# A helical minibinder on ribosomal protein bL21

The binder covers a largely hydrophobic stretch of β-strands, bordered by loops and charged side chains, on large ribosomal subunit protein bL21 from the Microgenomates group.

Target: MVTFAVVKTGGQQFLVKENDVITVSKLEKKEKEKIELETLAIFDDEGKSIEIGTPYLTKKVSVEIIAQGKGLKIRVARFKAKSRYRKVTGFRPQLTSLKILKI

Starting binder, 94 residues: GDEEFEREHDRLVREALEAARRVSDDMVELAKIWMPFVKWRLREARRELREEARRRGMSPEEARRFVARKIEEVRQRNLDNLRKMVEVFKRMAQ

Computed backbone of the complex, before any changes:
């Protein structure tokens, strides 16, 4: 059984699990700094339970800053609307990599 | 089976989206994430269960029954969770 969460950061929502790495628009935080993300829902992959925020849960998901700087590609699973992201040939947005801690 | 689950799932997702639009963009995005998550999870669960049946040395027929039973359990739990999501969104929209 794996626990998942839907978190919000940088105006975007991400489906995550423990030890996932997500890449988001740059955050002004130090590497190894731990922060908490607004959390919309927590559920498991077997369908046994779900917690749904109204709109946010009182629980927040903790993450660790593991890298700053321009990335080659966004590497994490993202299950969000793509309409906000604009493709520009040669564009390399400034990015922050976050490691999802225990949910 | 699959067609019956898909029809009910799609119906509930439409209901969830309608309710979520009355609440917030965040709830709409949550409902949108749930839809492909459940489909992806069922594909992965079927693959994992087939591998487990193989590890246990099940016959092909025994393996098919095992996988079908376990997948149906997962389907029903996910429908129940989606129904819960619809009820939460409707309550928030009041």
């Amino acid at each position: 059984m794996v626990t998942f969460a839907v978190v919000k950061t940088g105006g975007q929502q991400f489906l995550v699990k423990e030890n996932d790495v997500i890449t988001v628009s740059k955050l002004e935080k130090k590497e190894k700094e731990k922060i908490e993300l607004e959390t919309l829902a927590i559920f498991d992959d077997e369908g046994k339970s779900i917690e749904i925020g109204t709109p946010y849960l009182t629980k927040k998901v903790s993450v660790e800053i593991i890298a700053q700087g321009k990335g080659l590609k966004i590497r994490v699973a993202r299950f969000k609307a793509k309409s906000r992201y604009r493709k520009v040939t040669g564009f390399r947005p400034q990015l922050t990599s976050l490691k999802i801690l225990k949910i | 089976g699959d067609e019956e689950f898909e029809r009910e799932h799609d119906r509930l997702v439409r209901e969830a989206l309608e309710a979520a639009r009355r609440v917030s963009d965040d709830m709409v995005e949550l409902a949108k994430i749930w839809m492909p998550f459940v489909k992806w999870r069922l594909r992965e669960a079927r693959r994992e269960l087939r591998e487990e049946a193989r590890r246990r040395g099940m016959s092909p027929e025994e393996a098919r029954r095992f996988v079908a039973r376990k997948i149906e359990e997962v389907r029903q739990r996910n429908l129940d969770n989606l129904r819960k999501m619809v009820e939460v969104f409707k309550r928030m929209a009041q």

Binder helix 2 lies across target Phe4, Val6, Leu15 and Phe43, while helix 3 runs from the loop at target Gly47 past Ile50 and Ile52. Each step tests substitutions in the binder against the incumbent, the best design so far. Every structure and effect described here is a model's prediction, untested by experiment.

## Helix 2 and the target's strands

Step 1 is p.Asp26Asn + p.Leu30Ile + p.Phe37Tyr + p.Val88Ile. Asp26 forms a salt bridge with target Lys8, Leu30 rests on target Val6 and Ala41, Phe37 on target Phe4, Leu15, Phe43 and Asp45, and Val88 on target Ile52. The variant is predicted to bind much less tightly than the incumbent, and has no reliable placement. Though conservative, these changes remove a charge and put a hydroxyl near an oily patch; either could matter.

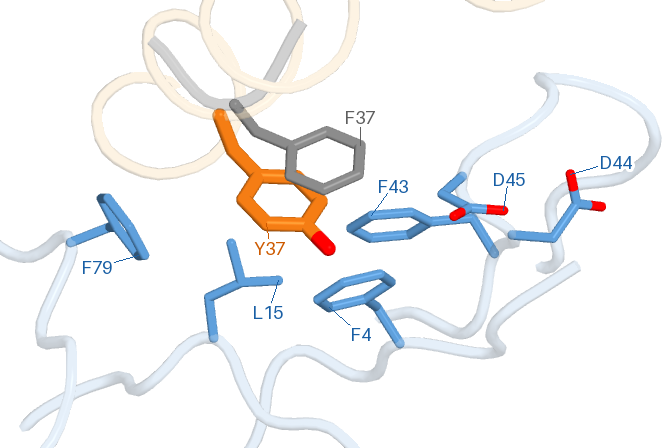
Binder p.Phe37Tyr, overlaid on the incumbent's pose, near target Phe4, Leu15 and Phe43, with the old side chain gray, the new orange and target residues blue. These views use one predicted model apiece and draw its polar contacts as dashes; the text counts only contacts that most of the models share.

Step 2 is p.Leu30Ala + p.Arg77Ile + p.Lys84Glu + p.Phe89Val. Besides Leu30, this replaces Arg77, against target Gly47 and Lys48; Lys84, against target Ile50; and Phe89, which grazes target Ile52. This binder is expected to stick far worse, and its position is uncertain. Alanine may leave a gap over target Val6.

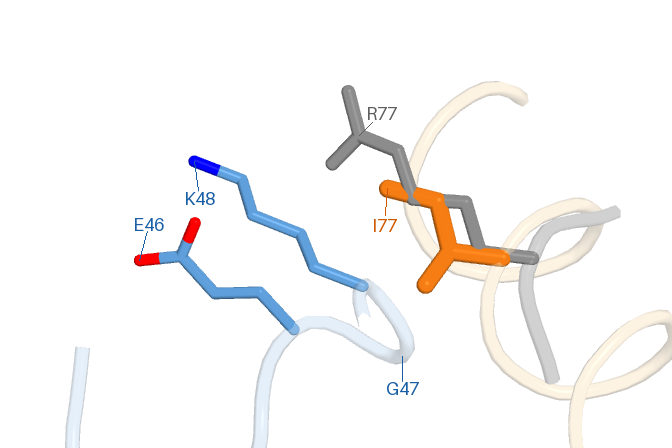
Binder p.Arg77Ile, overlaid on the incumbent's pose, beside target Glu46, Gly47 and Lys48.

Step 3 is p.Glu29Asp + p.Phe37Met + p.Arg77Glu + p.Met92Ser. Phe37 and Arg77 change along with Glu29, which touches target Gln13, and Met92, which covers target Thr54 and Pro55. Computed affinity is much lower, with no convincing complex. Methionine lacks a flat ring, and Glu77 may be repelled by the target's acidic loop.

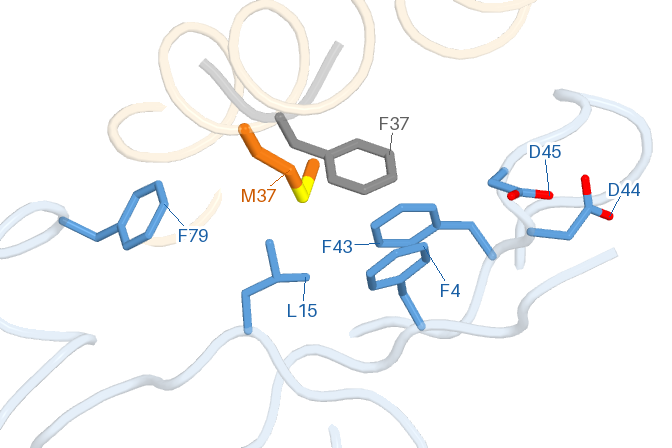
Binder p.Phe37Met near target Phe4, Leu15 and Phe43.

Step 4, p.Asp26Tyr + p.Phe37Lys, replaces the partners of target Lys8 and Phe4. On this prediction, binding would be far weaker, and no pose is dependable. Losing a salt bridge while pushing a charge into a hydrophobic patch is a plausible cause.

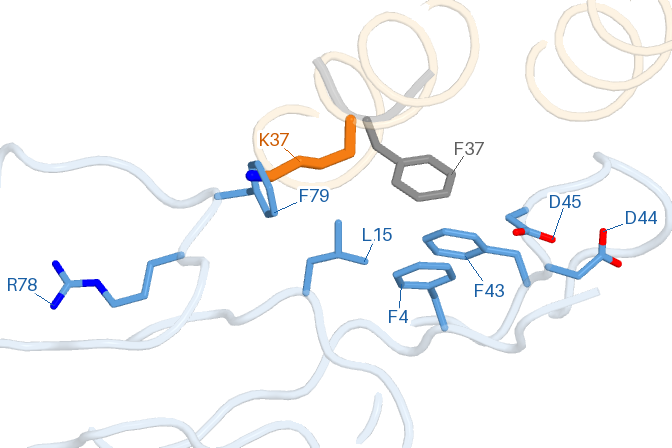
Binder p.Phe37Lys, overlaid on the incumbent's pose, near target Phe4, Leu15 and Phe43.

Step 5 is p.Asp26Glu + p.Glu29Lys + p.Arg77Lys + p.Asn78Asp. Asp26 and Glu29 both meet target Gln13, while Arg77 and, marginally, Asn78 meet target Gly47. Judged against the incumbent, the modelled hold is much looser, and the placement unresolved. Glu26 keeps the charge, so its extra length may matter, or Lys29 may repel target Lys8.

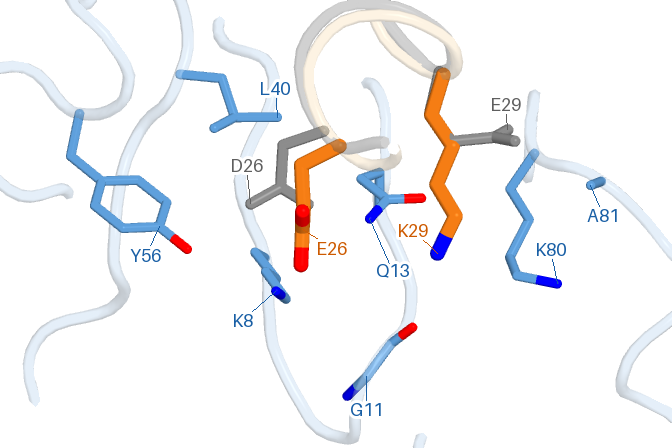
Binder p.Asp26Glu + p.Glu29Lys, overlaid on the incumbent's pose, near target Lys8 and Gln13.

## The loops and the middle of the patch

Step 6 is p.Met27Phe + p.Asn81Tyr. Met27 lies on target Leu40 and Pro55; Asn81 touches target Ile50 and hydrogen-bonds to the target Gly47 backbone. The variant is predicted to bind far less tightly. Phe27 keeps only target Pro55. Tyr81 hydrogen-bonds to target Asp44, Lys48 and Ser49, but binder Trp34 loses target Ile50. The bulky ring may disturb neighboring packing despite its added contacts.

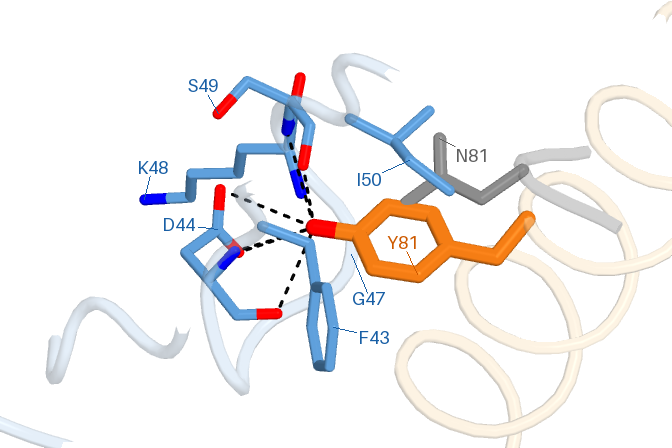
Binder p.Asn81Tyr among target Phe43, Asp44, Ser49 and Ile50.

Step 7 is p.Glu29Pro + p.Leu30Phe + p.Arg77Lys + p.Lys84Tyr, at positions facing target Gln13, Val6, Gly47 and Ile50, respectively. This binder is expected to stick much worse, and finds no clear pose. Proline cannot donate a helical backbone hydrogen bond, and phenylalanine may overfill the space leucine occupies.

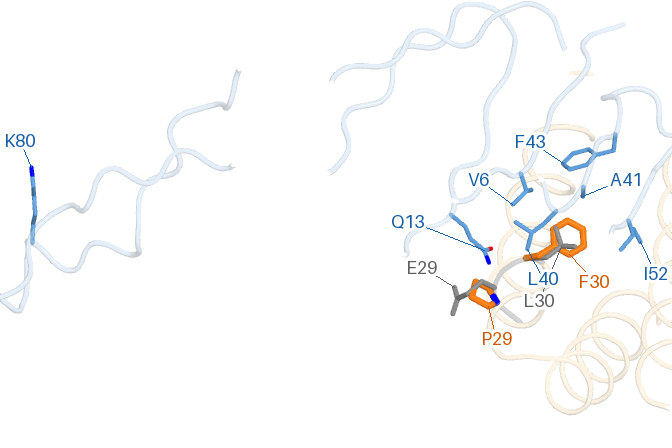
Binder p.Glu29Pro + p.Leu30Phe near target Val6, Gln13 and Ala41.

Step 8 is p.Glu3Ala + p.Met35Lys, in helices 1 and 2. Neither original residue steadily touches the target. Predicted affinity is higher, and this variant becomes the incumbent. The new residues make no steady contact either, so contacts do not explain the gain; an effect on the binder's own fold is possible.

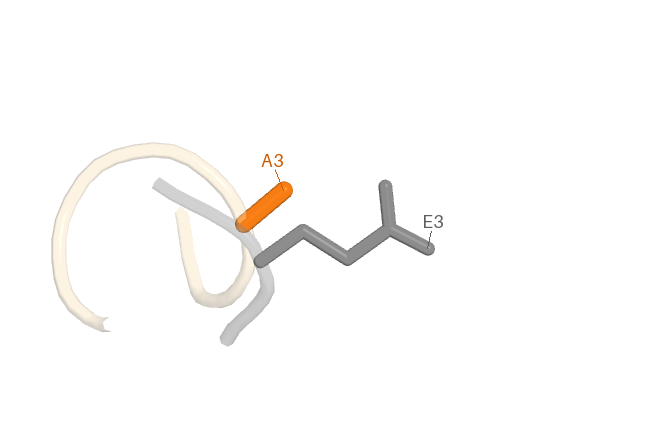
Binder p.Glu3Ala, with no target residue close enough to draw.

Step 9 is p.Leu30Pro + p.Trp34Val. Leu30 covers target Val6 and Ala41, and Trp34 spans target Phe43 and Ile50. On this prediction, binding would be much weaker, with no trustworthy pose. Proline probably distorts helix 2, and valine may be too short to replace the ring.

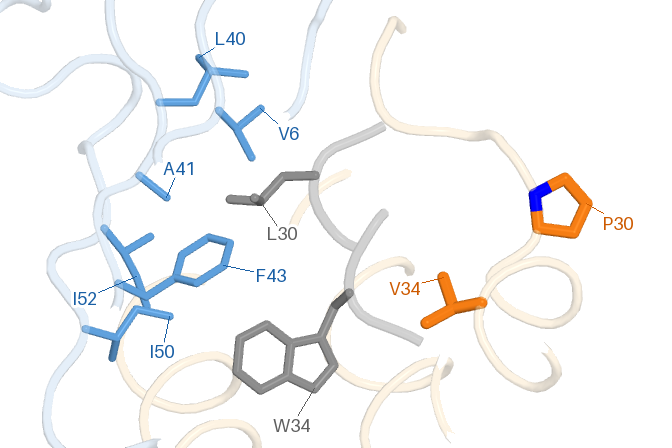
Binder p.Leu30Pro + p.Trp34Val, overlaid on the incumbent's pose, near target Val6, Phe43 and Ile50.

Step 10, p.Met27Lys + p.Trp34Tyr, replaces the methionine on target Leu40 and Pro55 and the same tryptophan. The modelled hold is about as firm as before, so the incumbent stays. Lys27 leaves target Leu40 but hydrogen-bonds to the backbone of target Gly53 and Pro55, while Tyr34 retains target Phe43 and Ile50. Polar bonds may offset the lost packing.

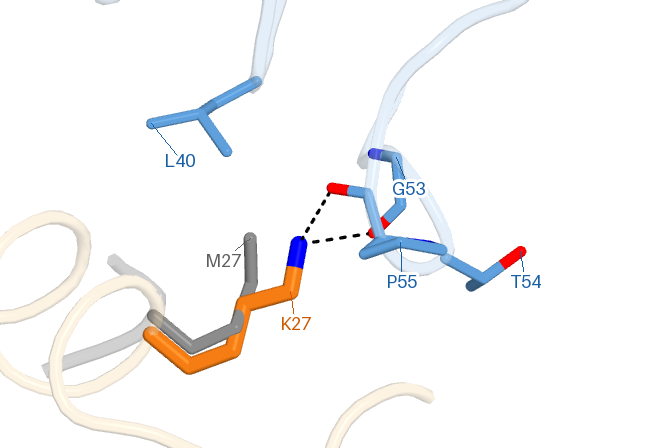
Binder p.Met27Lys near target Leu40, Gly53 and Pro55.

## The borders of the hydrophobic patch

Step 11 is p.His9Leu + p.Lys39Arg + p.Trp40Arg + p.Pro60Glu. Only Trp40 has a steady partner, target Phe4. The variant is predicted to bind far less tightly. None of the replacements holds a contact, and binder Asp26 and Met27 lose target Leu40. Uncovering target Phe4 may be costly, though the other substitutions could affect the fold.

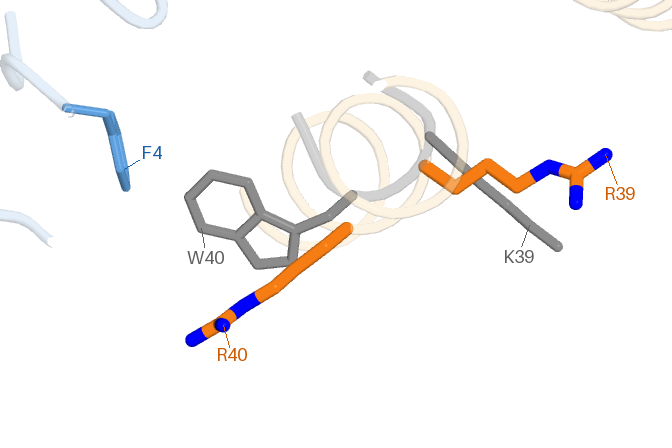
Binder p.Lys39Arg + p.Trp40Arg with target Phe4.

Step 12 is p.Ile33Arg + p.Arg77Tyr. Ile33 sits on target Val6 and Leu15, and Arg77 now hydrogen-bonds to the target Glu46 backbone. This binder is expected to stick much worse. Arg33 leaves the hydrophobic pair to bond with the target Gln13 backbone, and Tyr77 touches the loop without a hydrogen bond. The new polar contact probably cannot repay these losses.

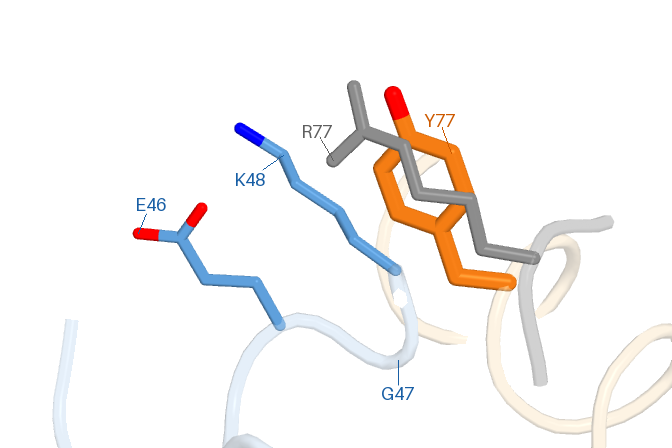
Binder p.Arg77Tyr beside target Glu46, Gly47 and Lys48.

Step 13 is p.Ile33Trp + p.Phe37Ile + p.Arg77Met + p.Asn81Ser. Ile33 and Phe37 share target Leu15, while Arg77 and Asn81 bond to the backbone of target Glu46 and Gly47. Computed affinity is far lower, and the binder's position is unsettled. Both the hydrophobic fit and the loop hydrogen bonds may be compromised.

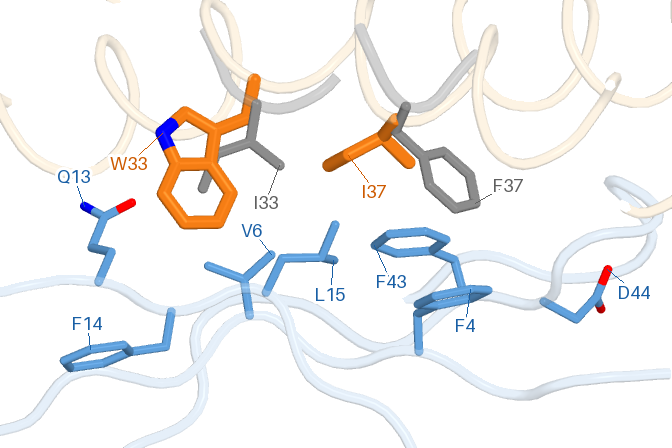
Binder p.Ile33Trp + p.Phe37Ile near target Phe4, Val6, Leu15 and Phe43.

Step 14, p.Lys84Trp + p.Met92Gln, replaces residues lying on target Ile50 and on target Thr54 and Pro55. On this prediction, binding would be much weaker. Trp84 only brushes target Ile50 and Ile52, and Gln92 trades target Pro55 for a hydrogen bond to the target Gly53 backbone. Flexible aliphatic chains may fit this edge better.

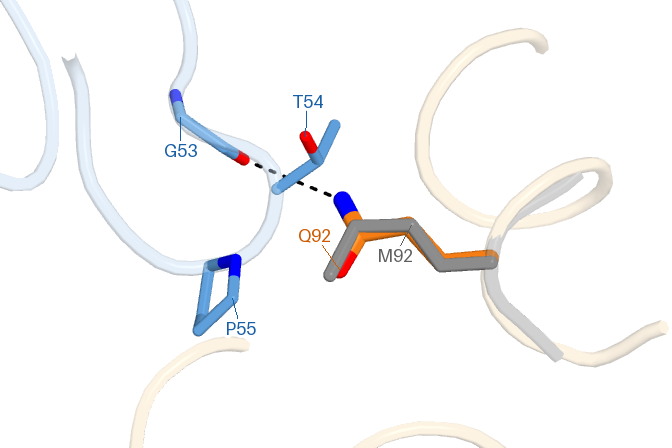
Binder p.Met92Gln beside target Gly53, Thr54 and Pro55.

Step 15 is p.Met27Arg + p.Leu30Ser + p.Trp34Phe + p.Val88Asn. The originals cover target Leu40 and Pro55, Val6 and Ala41, Phe43 and Ile50, and Ile52, respectively. The modelled hold is far looser. Arg27 bonds to the backbone of target Gly53 and Pro55, Ser30 turns to target Gln13, Phe34 keeps only target Phe43, and Asn88 stays on target Ile52. Lost hydrophobic coverage is the likely cost.

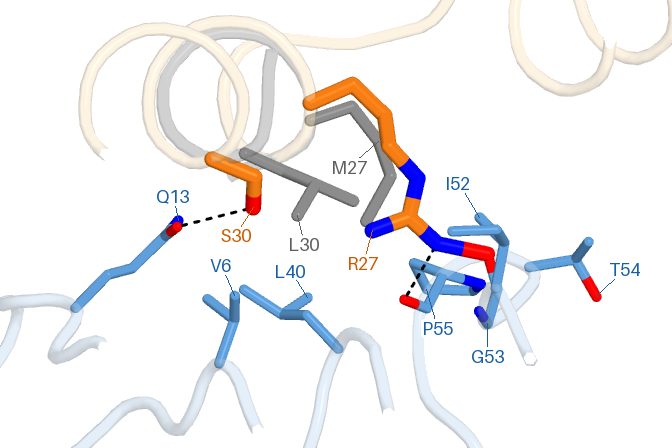
Binder p.Met27Arg + p.Leu30Ser near target Val6, Gln13, Gly53 and Pro55.

## The salt bridges and the packing between them

Step 16, p.Asp26Gly + p.Arg41Gln, replaces the residues forming salt bridges with target Lys8 and Asp45. The variant is predicted to bind much less tightly, with no credible pose. These charge pairs may help hold helix 2 in register.

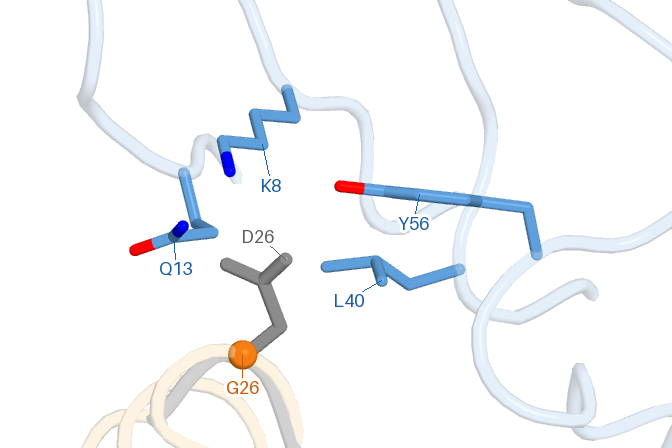
Binder p.Asp26Gly near target Lys8, Gln13, Leu40 and Tyr56.

Step 17 is p.Ile33Phe + p.Phe37Val. Ile33 touches target Val6 and Leu15, and Phe37 touches target Phe4, Leu15 and Phe43. This binder is expected to stick far worse. Phe33 adds target Gln13 and Phe14, but Val37 misses target Phe4, binder Trp34 loses target Phe43, and the salt bridge from binder Arg41 disappears. Moving the ring one turn along the helix seems to upset the fit.

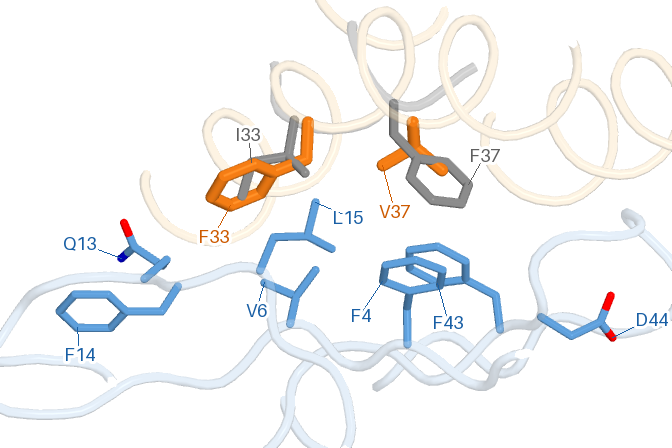
Binder p.Ile33Phe + p.Phe37Val among target Phe4, Val6, Leu15 and Phe43.

Step 18 is p.Asp10Glu + p.Met27Lys + p.Trp34Tyr + p.Val74Leu. Asp10 and Val74 have no steady partners; Met27 touches target Leu40 and Pro55, and Trp34 target Phe43 and Ile50. Predicted affinity is higher, making this the incumbent. Lys27 and Tyr34 repeat their step 10 contacts, Leu74 reaches target Glu46, and Glu10 stays off the target. Since Lys27 with Tyr34 was about neutral, the gain probably involves Leu74 or Glu10, although neither is isolated.

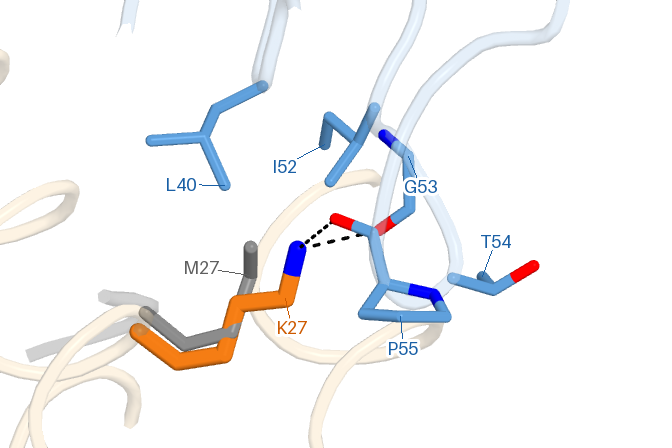
Binder p.Met27Lys near target Gly53, Thr54 and Pro55.

Step 19 is p.Leu30Met + p.Arg41Val + p.Lys84Arg + p.Met85Leu, at positions contacting target Val6, Asp45, Ile50 and Ile52, respectively. On this prediction, binding would be far weaker, and no placement is secure. Valine cannot form the salt bridge, and methionine may fit less snugly than leucine.

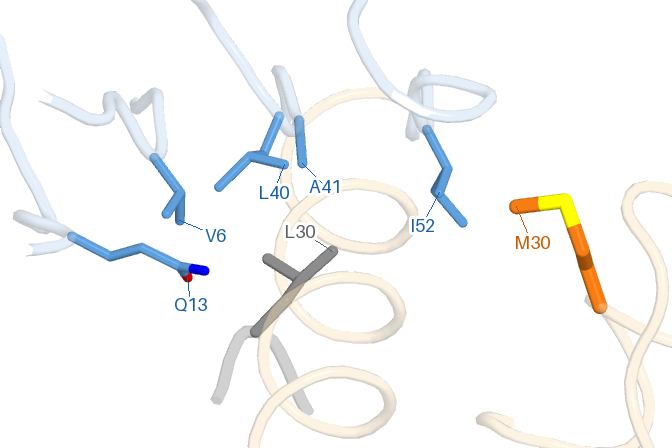
Binder p.Leu30Met, overlaid on the incumbent's pose, near target Val6, Gln13 and Ala41.

## What this target wants from a binder

The best design comes from step 18 and carries p.Glu3Ala + p.Asp10Glu + p.Met27Lys + p.Trp34Tyr + p.Met35Lys + p.Val74Leu. It is predicted to bind better than the start, with a confidently modelled interface.

Final binder: GDAEFEREHERLVREALEAARRVSDDKVELAKIYKPFVKWRLREARRELREEARRRGMSPEEARRFVARKIEELRQRNLDNLRKMVEVFKRMAQ

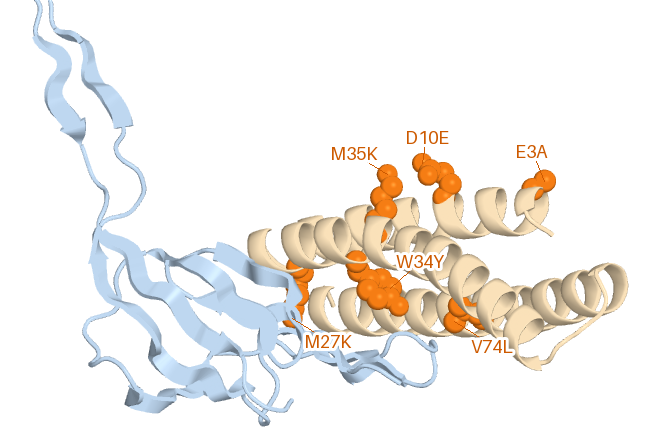
The final complex, with the target pale blue, the binder pale orange and side chains that differ from the start as orange spheres.

The predictions favor a closely fitted hydrophobic face on helix 2: Leu30 and Ile33 over target Val6, Phe37 among target Phe4, Leu15 and Phe43, and Trp40 on target Phe4. Position 34 takes tryptophan or tyrosine spanning target Phe43 and Ile50, and position 27 takes methionine or lysine at target Pro55. Flanking this face, Asp26 and Arg41 pair with target Lys8 and Asp45.

On helix 3, they favor Arg77 and Asn81 bonding to the target's loop backbone, with Leu74 nearby, and the aliphatic parts of Lys84, Met85, Val88 and Met92 along target Ile50, Ile52 and Thr54.

Because substitutions always come in groups, each preference is an inference. The predictions argue against proline in helix 2, removing the salt bridges, making the hydrophobic center smaller or polar, and adding bulky rings at binder positions 33, 81 or 84, even where they bring extra contacts.